Scientist: The target is EKC/KEOPS complex subunit CGI121 from Cicadellinae, with this sequence: MAVVKINLFNDKTLSCVLLTSVKNTSFLKKQLITGKLKCALVKPSLIVDLFQLHIAANKSVLANSLGKLTTKSVYTEILFNLSISKNISQSLVKFGIDDTDSDLIVLSFGDDSEVADIMMQIEGEIMDMAKLEDFTNETVVCKTYKISDSELSVSSLINLVVSKISTKDFVNY

The starting minibinder is: MSAYEDFLKRKLEAYNIIARVKFSKNPELIKEAKKLIPRLTGNPKDFDKVISETKKLGEKLDKEQ

Predicted structure:
């Protein structure tokens, strides 16, 4: 299944699409900056599992519903929530795509029509989300989330990552 | 539903409650969350008990609204 949908707080639905061989990443970033593209574009190399995206997106929807976003939009908030850094700019640069990326995950709260419009703007190949593990760089994930070998000996990578995302506001990493 | 899928679903529910505590005005609820966090991470031996305690924290948050 190409589009994966995740049910969130307040009856919101997140649509997730994995793409490879993307040829127009610079154009997509321009469309994000100008507001002509309303989604998040995430680096797949830093994403271990859909559960990671679920947690980050739920935190965004919750903050948005309360009028308490830390960042300027519900989509930049997802990128911020994925990071353990409390620096907004560092978080957006780390988890958002850059001009040289050819693999990406699209995250959208839009309906099927809005998702279709986003997909029409991307020059790339849709991948089955089950293939996400082929894109994950576990070494970089461990470095990014400050996960030690001793932590990995007693828990899975996904459990450690989501624990850090979920507790970011209560502890220093 | 597999045991692993159930584990993740229950952990997700607990972490969503923890996320709500950030916006609580009651410092005692923040203190409760901080005590629960180390027990929710990893693969705790008392997972059912931790989930139950976290659900009770969620109920306290509901009463704030």

Colleague: The structures and effects discussed here are a model's predictions, plausible but unverified by measurement.

Scientist: The first step changes the binder with I18F, I30K, K34L and N43K. Is this variant predicted to bind more strongly?

Colleague: Yes, much more strongly, and it becomes the incumbent. K30, on binder helix 2, newly packs against target F170, while F18 and L34 only graze that ring, which their predecessors packed against. Loop residue K43 gives up a faint contact. On helix 1, Y15 gains target F51 and I55 but loses its hydrogen bond to S163. Better burial of nonpolar surface may help, though no single change can take the credit.

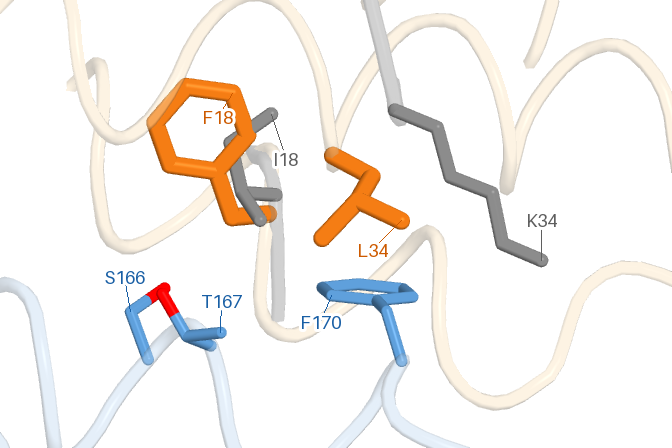
Binder changes K34L and I18F near target S166, T167 and F170, with old side chains gray, new ones orange and target residues blue. Throughout, dashed lines are the polar contacts of just the one model drawn; the text goes by what most predictions agree on, which may be fewer bonds.

Scientist: Do Y15R, A33N, I37F and T41S reduce the binder's hold?

Colleague: Yes, the predicted hold is greatly reduced, with no reliable placement on the target. In the incumbent, Y15 lies against target F51, I55, V162 and S166, and A33 and I37 meet F170. Adding charge, polarity and bulk at these largely nonpolar contacts could spoil the fit.

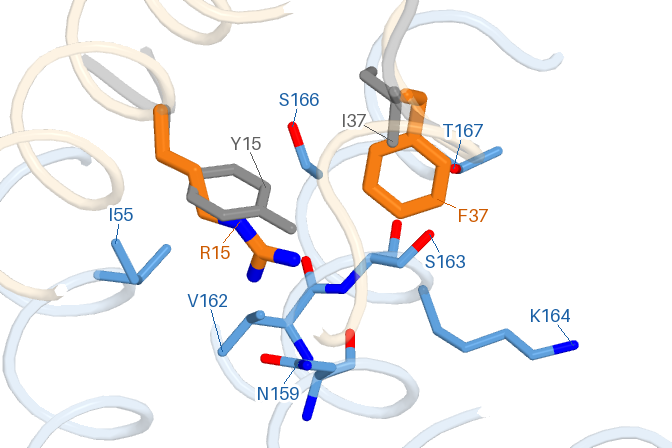
Y15R and I37F overlaid on the earlier pose, near target I55, V162, S163 and S166.

Scientist: Tell me if F23K, A33L, L34F and T41M compromise binding.

Colleague: Yes, predicted binding is badly compromised, and the model finds no convincing arrangement. Binder F23 normally covers target L62, A63, L66 and K68, so lysine puts a charge on a greasy patch beside another lysine. The other changes all enlarge helix 2 side chains and may crowd it.

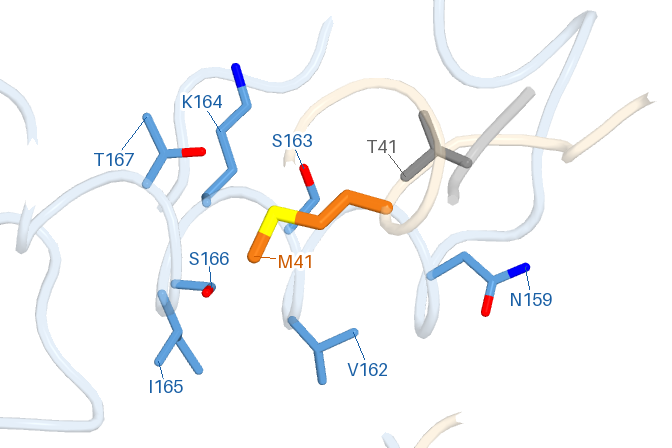
T41M overlaid on the earlier pose, near target N159, V162 and S163.

Scientist: Do Y15L, A19I and T41S impair binding?

Colleague: Yes, severely, by prediction. Binder I19 packs against target I55 and K59, but L15 lacks tyrosine's contact with F51, and S41 loses the backbone hydrogen bond to S155. Binder A33 and I37 also shed contacts, suggesting that helix 2 sits less snugly.

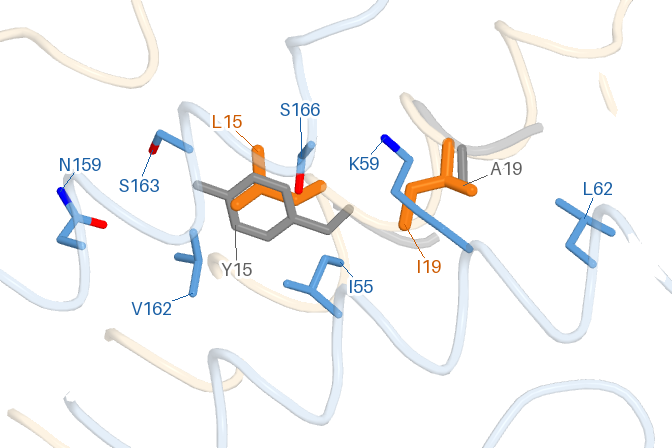
Y15L and A19I near target I55, K59, V162 and S166.

Scientist: Is the N16Y variant expected to bind more strongly?

Colleague: Yes, it appears plainly stronger and is the new incumbent. On helix 1, asparagine packs against target F9 and hydrogen-bonds to N58. Tyrosine keeps F9, lies against N58 and L62, and hydrogen-bonds to N10 instead. This change stands alone, and the likely benefit is a ring that covers more surface while still offering a polar tip.

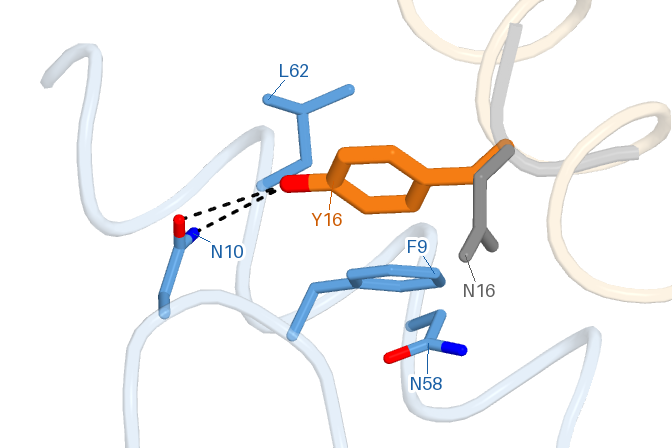
N16Y among target F9, N10, N58 and L62.

Scientist: Do F18Y, F23D, A33E and L34E loosen the hold?

Colleague: Yes, the modelled hold is far weaker, and the binding position becomes uncertain. Acids replace the binder's ring on target L62 and L66 and two nonpolar contacts with F170. Burying carboxylates is costly, which probably outweighs the hydroxyl added at position 18.

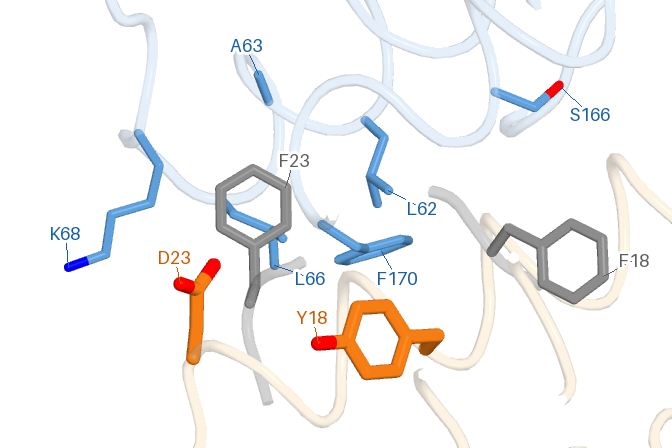
F23D and F18Y near target L62, L66, K68 and F170.

Scientist: Tell me whether Y16N, F23Y, K30L and L34K compromise binding.

Colleague: They do, heavily, in the prediction. Binder Y23 keeps phenylalanine's partners and L30 still meets target F170, but K34 only brushes it. N16 surrenders target N10 and L62, while binder Y15 loses F51 and I55. Undoing the earlier tyrosine gain probably explains part of the drop.

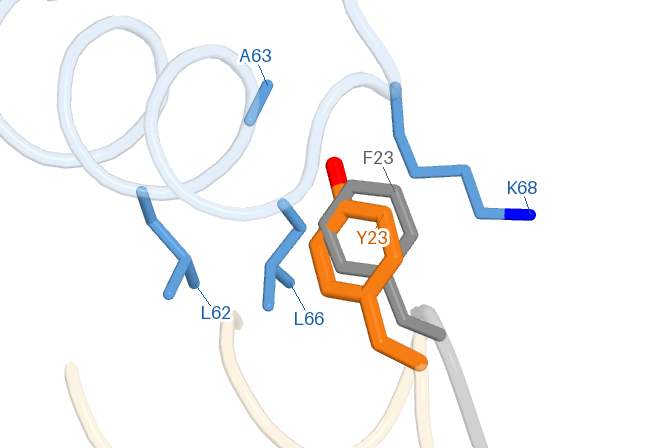
F23Y beside target L62, A63, L66 and K68.

Scientist: Does K49E impair binding?

Colleague: Yes, predicted binding is plainly impaired. Neither side chain at this helix 3 position steadily touches the target, although binder T41 loses its packing against target N159. The charge reversal may act indirectly; the contacts do not really explain it.

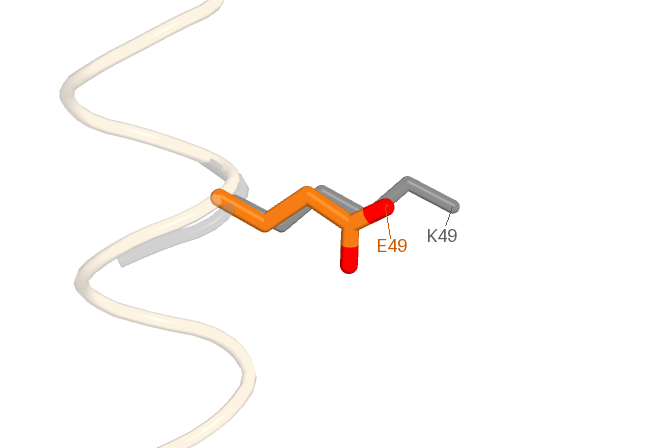
K49E, with no target residue close enough to draw.

Scientist: Is the K11M variant predicted to bind more strongly?

Colleague: No, it appears comparable, so lysine stays. Methionine on helix 1 trades a hydrogen bond to target N159 for packing against F51, while binder Y15 loses F51. The gains and losses seem to cancel.

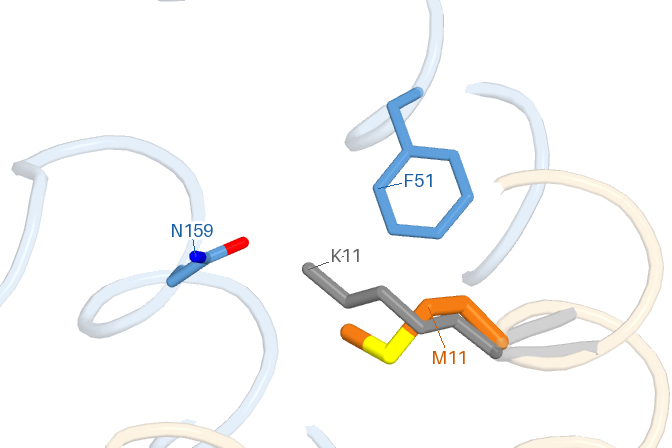
K11M near target F51 and N159.

Scientist: Do Y16L, F18Y, K22F and T41I reduce the hold?

Colleague: Yes, the computed hold falls sharply, with no dependable pose. Leucine cannot make binder Y16's hydrogen bond to target N10, and phenylalanine cannot make K22's salt bridge with target D169. Either loss could matter, as could the larger side chain at position 41.

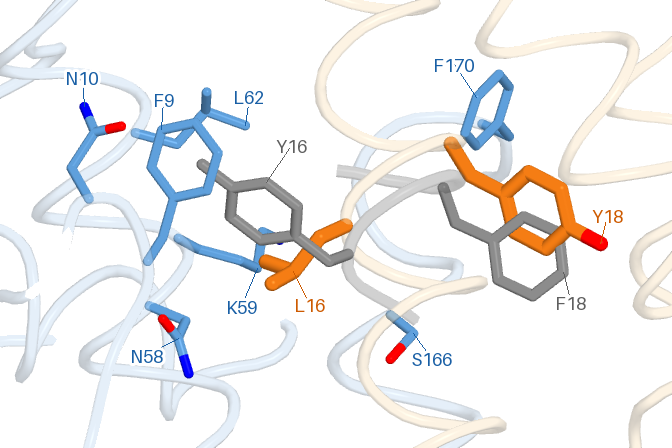
Y16L and F18Y near target F9, N10, L62 and F170.

Scientist: Tell me if L8W, K22R and L34K compromise binding.

Colleague: No, predicted binding is intact but about the same, so the incumbent stays. Binder W8 packs against target F51, which leucine only skims. R22 loses the D169 salt bridge but stays against that residue and hydrogen-bonds to target T70, and K34 still meets F170. These positions seem tolerant, unless opposing effects balance.

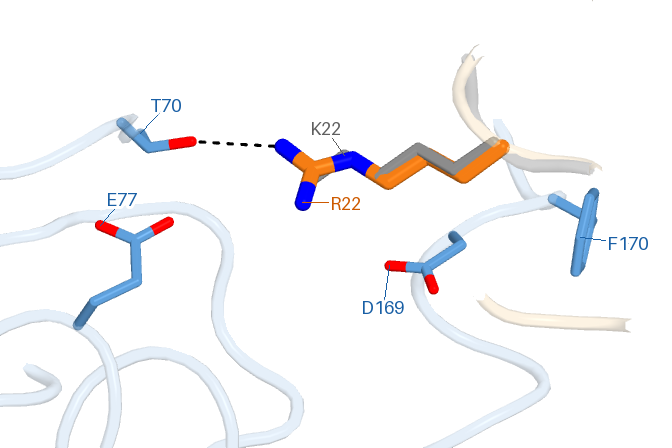
K22R near target T70, E77, D169 and F170.

Scientist: Do A19L, F23L and P38M impair binding?

Colleague: Yes, the model predicts severe impairment and cannot place the binder with confidence. Binder A19 lightly touches target K59 and L62, and P38 lightly touches S163, so larger residues may lack room. L23 also removes the broad ring covering target L62 and L66.

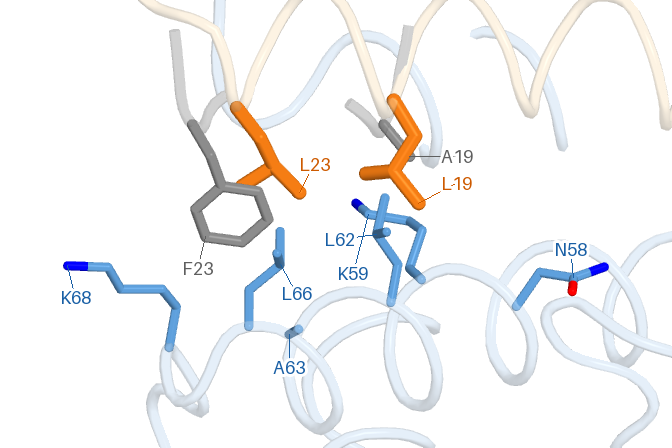
F23L and A19L near target K59, L62, A63 and L66.

Scientist: Is the variant with A19M, R20Y and T41Y expected to bind more strongly?

Colleague: No, it appears far weaker, without a trustworthy pose. Binder R20 normally rests on target L62, and T41's backbone bonds to target S155. A tyrosine at that close approach, or methionine at 19, might push the partners apart.

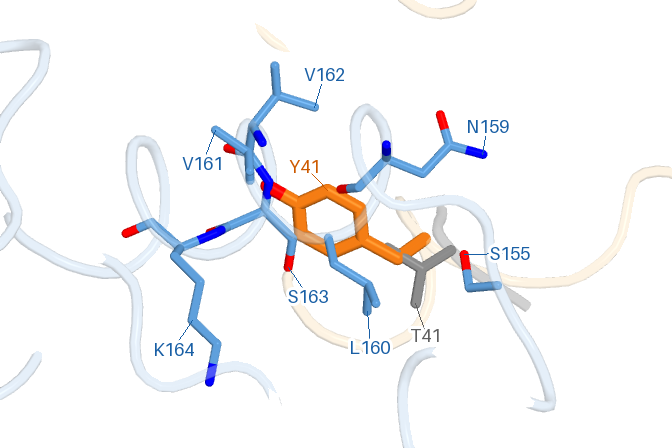
T41Y overlaid on the earlier pose, near target S155, N159 and S163.

Scientist: Do E13P, Y16F and V21N weaken the hold?

Colleague: Yes, the predicted hold is much weaker, and no clear binding position emerges. Proline can disrupt helix 1 where it meets target F9, F16 lacks the hydroxyl for target N10, and N21 puts a polar group against target F170. Their effects cannot be separated.

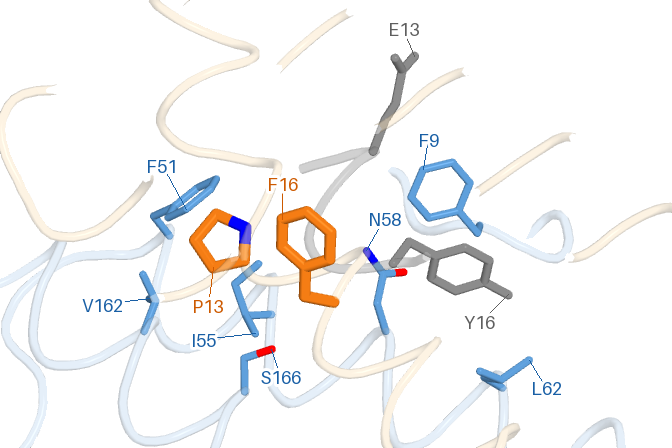
Y16F and E13P overlaid on the earlier pose, near target F9, N58 and L62.

Scientist: Tell me whether F23Y, T41A and K45S compromise binding.

Colleague: They don't; they plainly strengthen predicted binding, giving a new incumbent. Binder Y23 keeps target L62, A63, L66 and K68. A41 retains the bond to S155, which needs only backbone, and the packing against N159. Position 45, on helix 3, has no steady contact either way. The unchanged contacts leave the gain unexplained, but F23Y's earlier appearance in a weaker variant shows the risk of judging a change by its company.

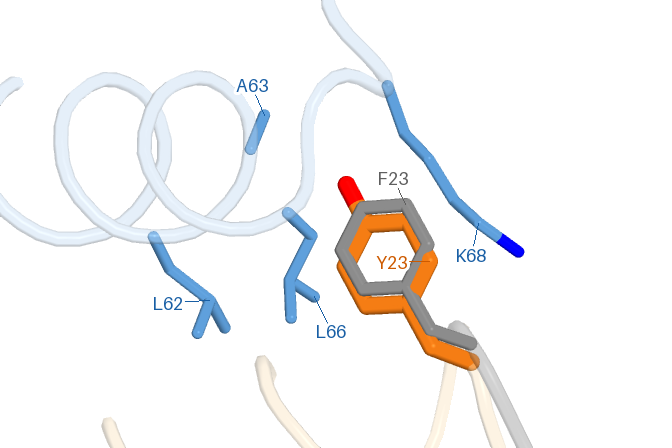
F23Y against target L62, A63, L66 and K68.

Scientist: Do L12F, A33M and A41F impair binding?

Colleague: Yes, predicted binding is greatly impaired, and the placement is unreliable. Binder L12 normally fits against target F51 and H54, A33 against F170, and A41 against N159. All grow larger, so crowding is a reasonable inference.

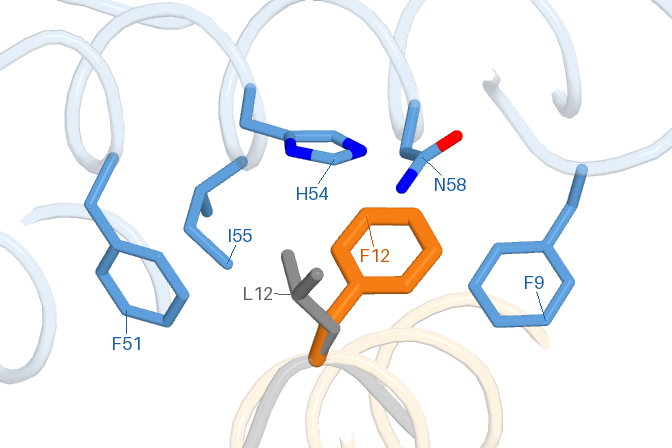
L12F overlaid on the earlier pose, near target F51, H54 and I55.

Scientist: Which design is best overall?

Colleague: The incumbent carrying N16Y, I18F, F23Y, I30K, K34L, T41A, N43K and K45S. It has a confidently modelled interface and is predicted to bind far better than the start. Its sequence is: MSAYEDFLKRKLEAYYIFARVKYSKNPELKKEALKLIPRLAGKPSDFDKVISETKKLGEKLDKEQ

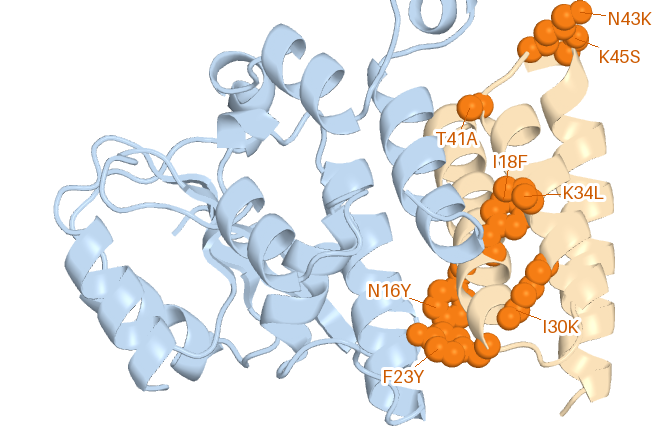
The final complex, target pale blue and binder pale orange, with side chains that differ from the start as orange spheres.

Scientist: What does this target want from a binder?

Colleague: The predictions favor aromatic rings along helix 1. The clearest case is tyrosine at binder position 16, covering target F9, N58 and L62 and bonding to N10. They also favor Y15 against target F51, I55 and V162, and tyrosine or phenylalanine at 23 over target L62 and L66. Binder L12 adds packing on target F51, and a long basic residue suits 22, beside target D169.

Target F170 is best surrounded by nonpolar surface, here from binder V21, A33, I37 and the stem of K30. Alanine at 41 suits the backbone's approach to target S155.

The predictions disfavor K49E, as well as charge at 15, 23 or 33, extra bulk at 12, 19, 33 or 41, and proline within helix 1. Only K49E is isolated; the other cautions are inferred from combined changes.